# An antibody Fv against a GPW/gp25 family protein

The surface this Fv covers is mostly β-strand, with a loop and part of a helix at its margins, and it mixes hydrophobic and charged side chains. It belongs to a GPW/gp25 family protein from Kordiimonadales, possibly represented here by a single domain. All structures and binding effects are computed and would need testing at the bench.

Target: MVTLEEDIVQSLIILLGTTPGERPMRPDYGCDLHRYLFEELDDSLCRYLRNLIQIAINRYEPRIDLNSVEYRADTAIGLIEFDIVYSVRTTSKVGNIVYPLYLEGGQPA

Starting Fv: VH: QVQLQQSGAELARPGASVKLSCKASGYTFTGYIIQWLKQRPGQGLEWIGAIIPGNGKTKFTQKFKDKATLTADKSSTTAYMQLSSLASEDSAVYYCARTHIYLLDLLYWGQGTTLTVSS VL: QAVVTQESALTTSPGETVTLTCRSSTGAGFFSRRTNWVQEKPDHLFTGLIGGAFSRFPGVPARFSGSLIGDKAALIITGAQTEDEAIYFCALIGLFRAVFGGGTKLTVL

Numbering is sequential along each chain and follows no antibody scheme. Binder residues carry VH or VL, and unprefixed residues are the target's. Each mutant is built on, and compared with, the best design so far, called the incumbent.

## The light-chain loops and the strands beneath them

The first mutant is VL R33→M/L95→K. VL R33, in CDR-L1, rests against V85, while VL L95, in CDR-L3, lies over L79, P100 and Y102 and hydrogen-bonds through its backbone to E81. According to the structural model, the pair greatly decreases binding. No reliable pose emerges. Lysine may be costly among those hydrophobic neighbours, but its effect is not isolated.

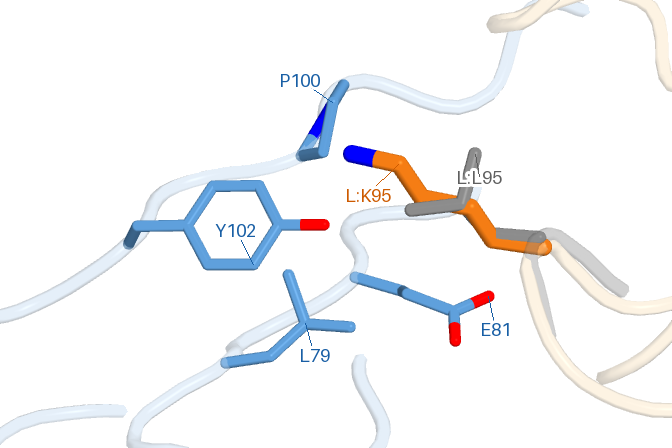
VL L95→K laid onto the earlier pose near L79, E81, P100 and Y102, with the old side chain gray, the new one orange and target residues blue. Here and below, any dashes link polar atoms that lie close in one sampled model; a bond that most other predictions lack is treated as absent in the text.

Next is VH K57→M/K59→Y with VL F30→N/L95→M. In CDR-H2, VH K57 touches Y102 and VH K59 forms a salt bridge with D74. VL F30 meets R72 and D83, and VL L95 covers its hydrophobic patch. A quick computational pass suggests the set badly hurts binding. The complex cannot be placed with confidence, and losing the D74 charge pair is one possible cause.

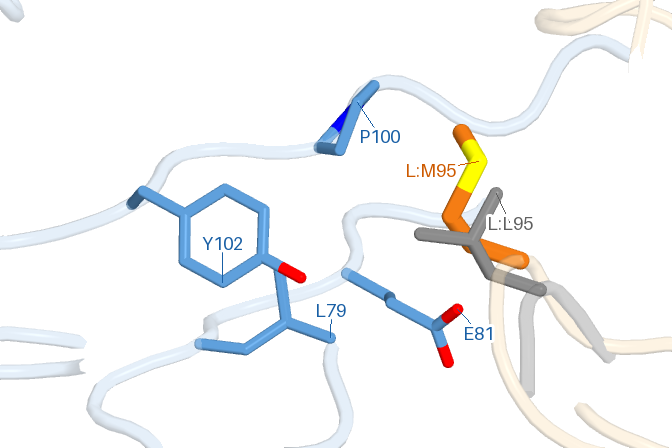
VL L95→M beside L79, E81, P100 and Y102.

## CDR-H3 and CDR-L1 around the V98 strand

In VH Y102→H/VL G29→F, the CDR-H3 tyrosine sits against I13, Y99 and P100 and pairs backbone to backbone with V98. The glycine only grazes E70. Predicted affinity stands above the incumbent's, so both replacements carry forward. Histidine keeps the tyrosine's contacts and adds a hydrogen bond to the V98 backbone. That bond may explain the gain, since VL F29 finds no lasting partner.

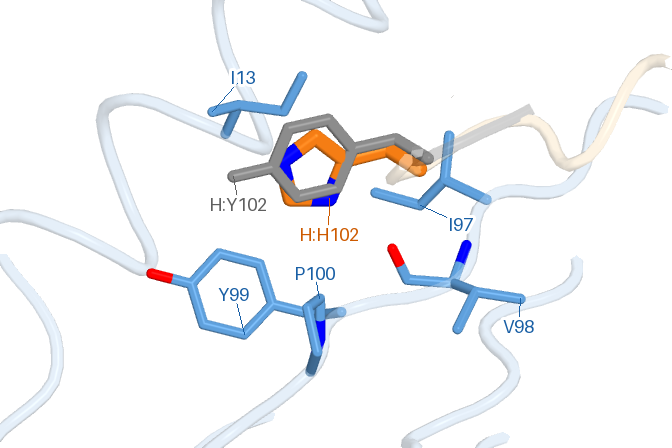
VH Y102→H among I13, I97, V98, Y99 and P100.

VH L104→F comes with VL R33→Y/R34→S/F54→K. VH L104 and VL R34 both touch V98, VL R34 also forms salt bridges with E81 and D83, and VL R33 and VL F54 meet V85 and V94 respectively. For this mutant, binding probably deteriorates severely. It yields no dependable pose. Serine cannot replace arginine's charge against the acidic pair, a plausible but unisolated cause.

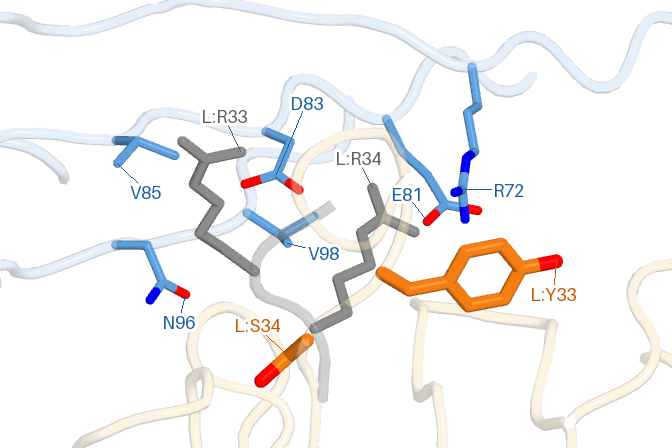
VL R34→S and VL R33→Y laid onto the earlier pose, near R72, E81, D83, V85, N96 and V98.

VL F31→T/F96→L replaces two aromatics, the former brushing E70 and the latter lying against I77, L79 and Y102. The mutant's predicted binding outperforms the incumbent's, and both replacements stay. VL T31 hydrogen-bonds to D83, VL L96 only skims I77, and VL R33 leaves V85 to bond with the N96 backbone. The gain may come from a better-seated CDR-L1.

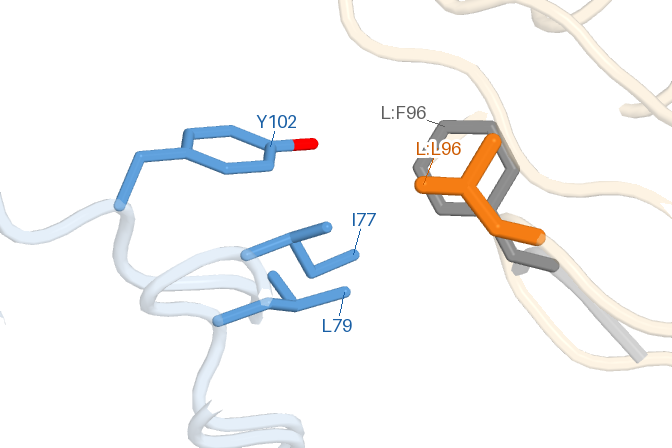
VL F96→L next to I77, L79 and Y102.

The next mutant is VH I101→A/L103→M/L104→I with VL R33→Q. The three CDR-H3 residues touch P100, V9 and V98 respectively, and VL R33 is hydrogen-bonded to N96. In the structural model, these replacements decrease binding. VH M103 and VH I104 keep their partners, but VH A101 hardly reaches the target. VL Q33 lies against D83, V85 and N96 without the hydrogen bonds, whose loss may be the main cost.

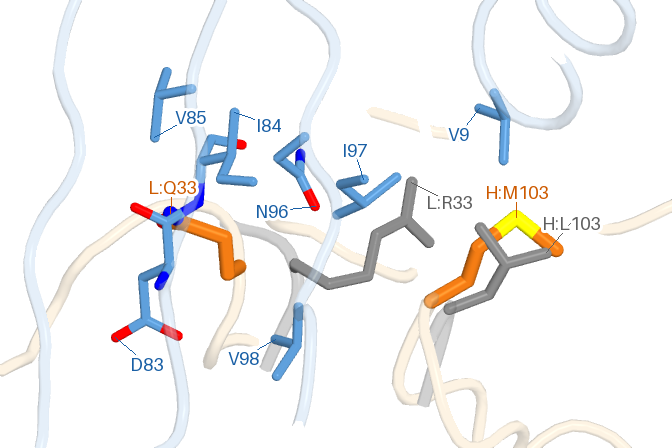
VL R33→Q and VH L103→M, with V9, D83, V85 and the stretch from N96 to V98.

VH H102→Y alone restores the starting residue where histidine meets I13, Y99, P100 and the V98 backbone. On a quick computed estimate, it seems to hurt binding. Tyrosine retains the packing and backbone pairing but lacks the extra bond to V98, which suggests that this bond helps here.

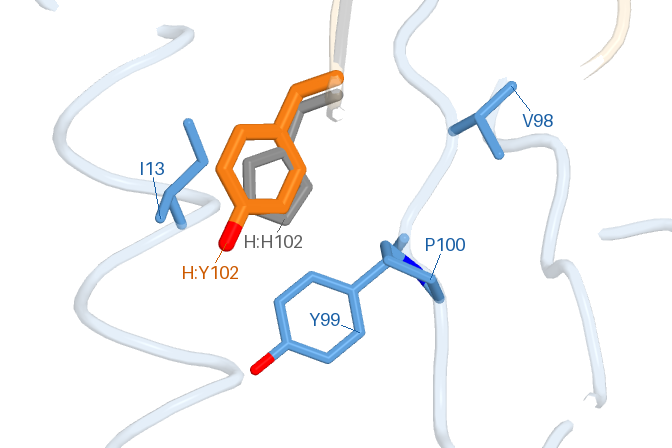
VH H102→Y against I13, V98, Y99 and P100.

## The P100–Y102 patch and neighbouring E81

VH N55→D/L103→V/L104→I is combined with VL G94→A. The leucines contact V9 and V98, while the asparagine is at the fringe of Y102 and the glycine at the fringe of E81. Computed affinity falls far below the incumbent's. No convincing pose is found. β-branched residues might distort CDR-H3, or alanine might crowd CDR-L3, but the effects cannot be separated.

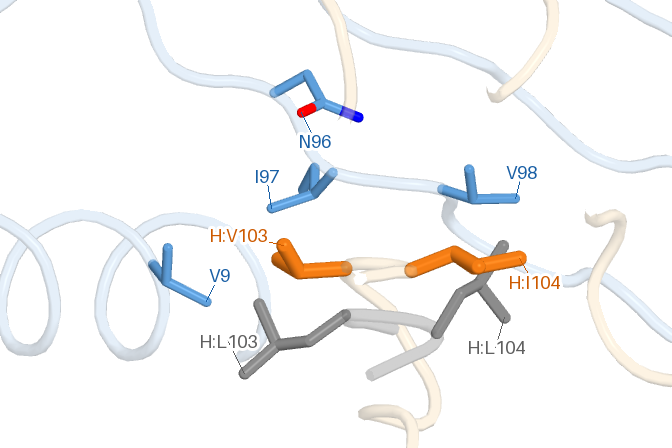
VH L103→V and VH L104→I near V9, N96, I97 and V98.

VH I101→P changes a CDR-H3 residue that leans on P100. Binding probably improves, by the model's estimate, and the proline is kept. It makes only glancing contact with V98, P100 and Y102, while VL L95 gains contact with Y102. Proline restricts the backbone and may hold the loop in a useful shape.

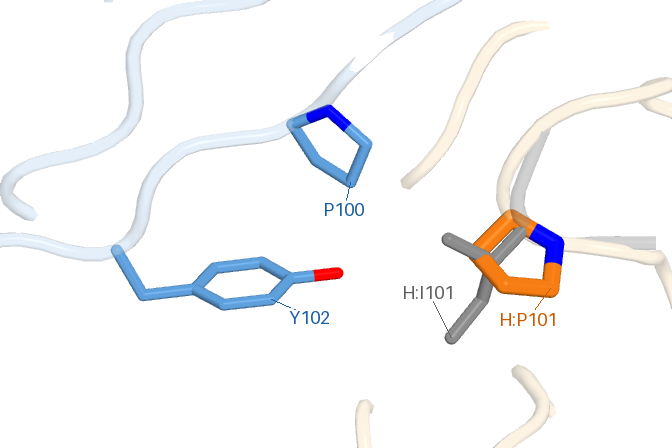
VH I101→P beside P100 and Y102.

VL G94→S adds a small side chain where glycine just reaches E81. The mutant's modelled binding underperforms the incumbent's by a wide margin. Its pose is unresolved, as with the mutant containing alanine here. CDR-L3 may need glycine's compactness or backbone freedom.

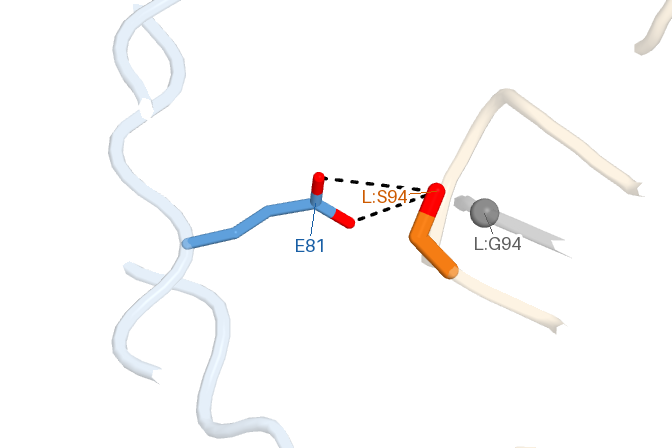
VL G94→S near E81.

VH H102→Y is now tested beside VH P101, with histidine still contacting I13, Y99, P100 and the V98 backbone. According to the model, the replacement sharply decreases binding. Packing persists and the extra V98 bond again disappears. Contacts alone do not explain the larger penalty.

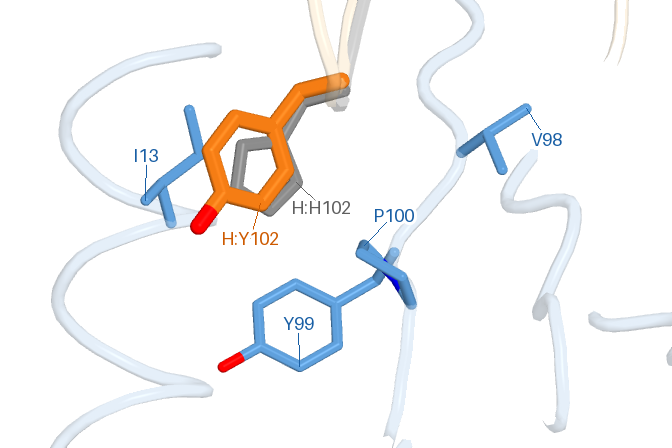
VH H102→Y with I13, V98, Y99 and P100.

## CDR-H2 and CDR-L3 around I77, L79 and R72

In VH I52→V/K57→H/T58→Y with VL S32→R, VH I52 and VH K57 both touch Y102, and the lysine also bonds to the backbones of I77 and L103. VH T58 grazes I77, and VL S32 hydrogen-bonds to N96. At a first pass, the prediction is much weaker binding. No trustworthy pose results. Histidine may be too short to take over the lysine's bonds, though the other replacements could also contribute.

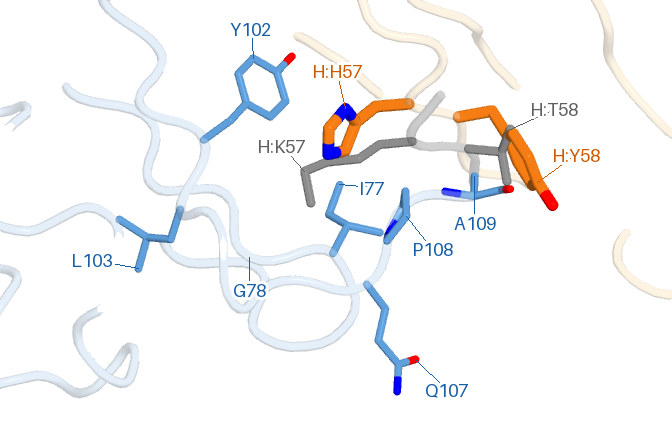
VH K57→H and VH T58→Y near I77, G78, Y102 and L103.

VL L96→E puts a charge where leucine lightly touches I77 and L79. Expected affinity stands far below the incumbent's. The model cannot settle on a pose. A carboxylate probably suits neither these hydrophobic residues nor the nearby acids D74 and E81.

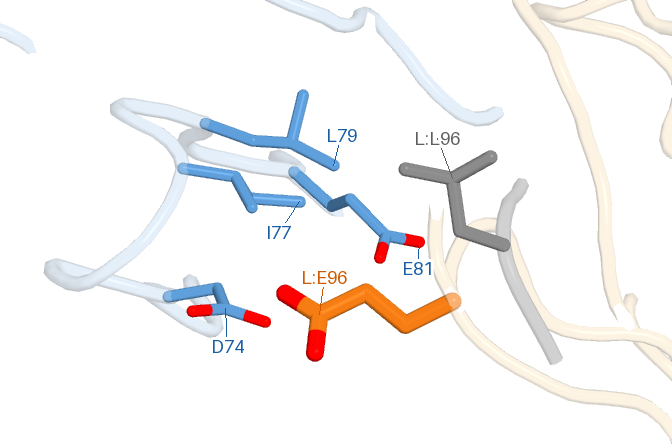
VL L96→E laid onto the earlier pose, near D74, I77, L79 and E81.

VH N55→D joins VL T31→A/L95→V/L96→G. VL L95 spans L79, E81, P100 and Y102, VL L96 skims I77 and L79, and VH N55 skims Y102. VL T31 by now has no consistent contact. For this mutant, predicted binding deteriorates greatly. The Fv adopts a different pose, in which only VL V95 among the new residues holds a contact, with E81 and P100. Trimming CDR-L3 may leave L79 poorly covered.

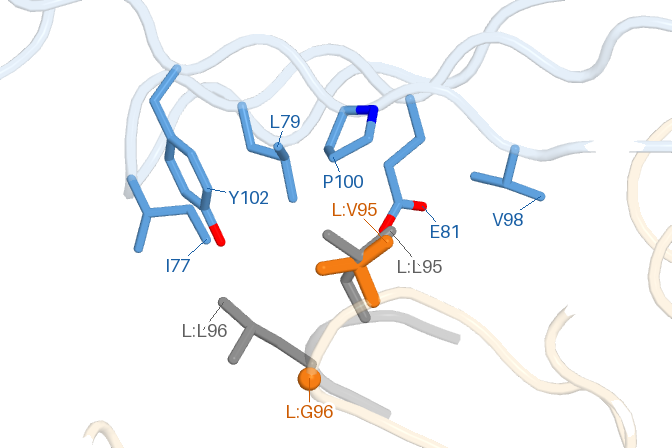
VL L95→V and VL L96→G with I77, L79, E81, V98, P100 and Y102.

VH I52→V/H102→Y is paired with VL L95→T/R97→D. VH I52 touches Y102, VH H102 has its usual site by V98, and VL L95 spans L79, E81, P100 and Y102. VL R97, which started out close to the like-charged R72, has no stable partner. The mutant's computed binding outperforms the incumbent's, and all four replacements carry forward.

VL D97 forms a salt bridge with R72, despite lying near E81. VL T95 hydrogen-bonds to E81 while still touching L79 and Y102, and VH V52 keeps the Y102 contact. VH Y102 again lacks the extra V98 bond. Since that replacement alone was unfavorable, the new light-chain polar contacts may be compensating for it.

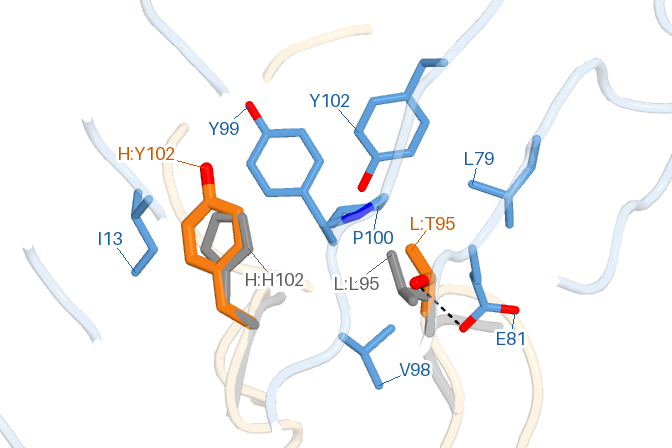
VH H102→Y and VL L95→T with I13, L79, E81, V98, Y99, P100 and Y102.

VL F29→W/D97→G changes a phenylalanine with no regular contact and the aspartate paired with R72. The structural model indicates decreased binding. VL W29 reaches R72, but VL G97 loses touch with the target. The aromatic contact apparently does not make up for the salt bridge.

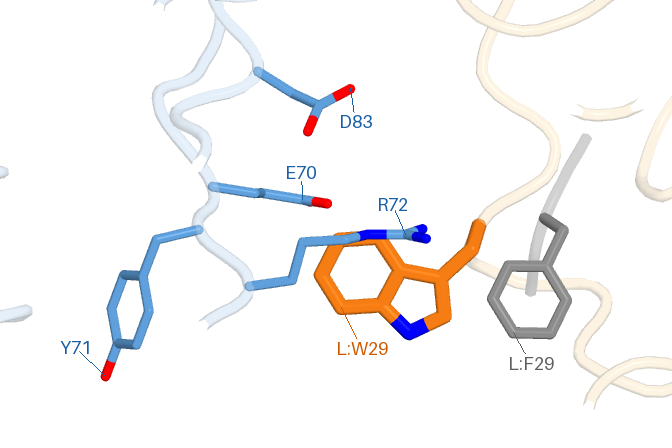
VL F29→W near E70, Y71, R72 and D83.

VH K59→W/L104→I accompanies VL L96→V/D97→W. VH K59 and VL D97 pair with D74 and R72, and the leucines meet V98 (VH L104) and I77 and L79 (VL L96). A quick look at the prediction suggests a heavy loss of binding. The pose shifts, with VH W59 against I77 and Y102 and VL W97 against R72 and bonded to E81. VH I104 keeps V98, while VL V96 makes only faint contacts. Both salt bridges vanish and VH V52 and VH K57 leave Y102, so bulk seems a poor substitute for matched charge.

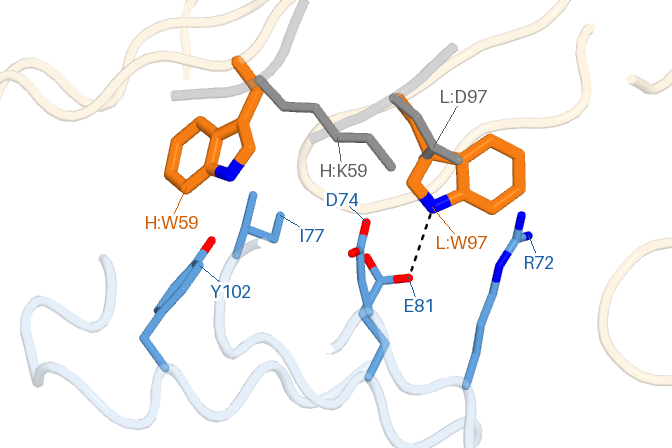
VH K59→W and VL D97→W among R72, D74, I77, E81 and Y102.

In VL R33→W/T95→R, the arginine being replaced runs along N96, I97 and V98, bonding to N96, and the threonine touches L79 and Y102 and bonds to E81. Predicted affinity stands far below the incumbent's. VL W33 lies toward V85 and V94, keeping only a backbone bond and packing at N96. VL R95 hydrogen-bonds to Y102 but forms no salt bridge with E81. VH K57 loses its bonds to the target backbone, suggesting that the larger residues unseat CDR-H2.

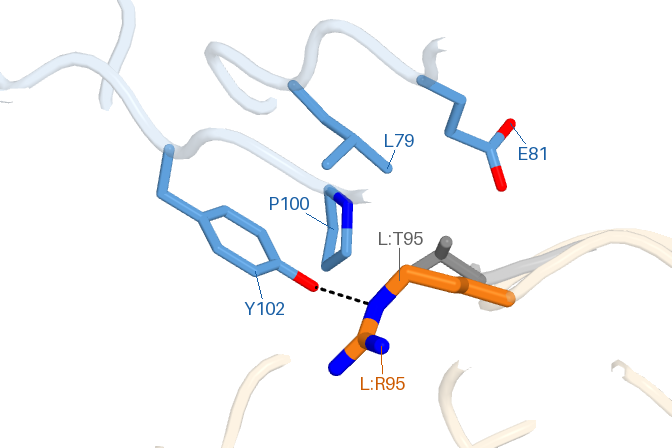
VL T95→R beside L79, E81, P100 and Y102.

## What the target wants

The best design carries VH I52→V/I101→P and VL G29→F/F31→T/L95→T/F96→L/R97→D. Its predicted binding is far better than the starting Fv's, and its interface is modelled with confidence.

Best design: VH: QVQLQQSGAELARPGASVKLSCKASGYTFTGYIIQWLKQRPGQGLEWIGAIVPGNGKTKFTQKFKDKATLTADKSSTTAYMQLSSLASEDSAVYYCARTHPYLLDLLYWGQGTTLTVSS VL: QAVVTQESALTTSPGETVTLTCRSSTGAFFTSRRTNWVQEKPDHLFTGLIGGAFSRFPGVPARFSGSLIGDKAALIITGAQTEDEAIYFCALIGTLDAVFGGGTKLTVL

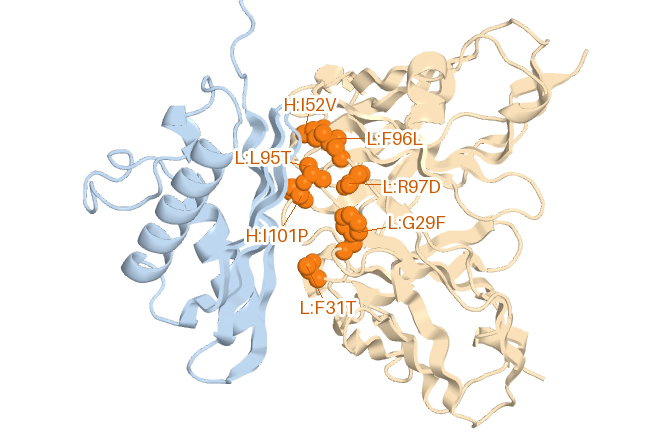
The whole final complex, with the target pale blue, the binder pale orange and side chains that differ from the start as orange spheres.

The predictions favor a hydrophobic centre bordered by matched charges. CDR-H3 pairs with the V98 backbone and sets a ring at VH 102 against I13, Y99 and P100. Histidine is preferred there in direct comparisons, although the best design has tyrosine. Proline suits VH 101, and leucines at VH 103 and VH 104 cover V9 and V98. VH V52 and VL L96 supply modest hydrophobic side chains for Y102 and for I77 and L79.

At the border, the favored partners are VL R34 for E81 and D83, VH K59 for D74, and VL D97 for R72. Hydrogen bonds run from VL T95 to E81, from VL S32 and VL R33 to N96, and from VH K57 to the I77 and L103 backbones. Most of these preferences are inferred from combined replacements.

The clearest things to avoid, by prediction, are serine in place of VL G94 and an acid at VL 96. Less directly, the models argue against long cationic side chains at VL 95, stripping CDR-L3 of its hydrophobic cover, and trading salt bridges for bulky aromatics.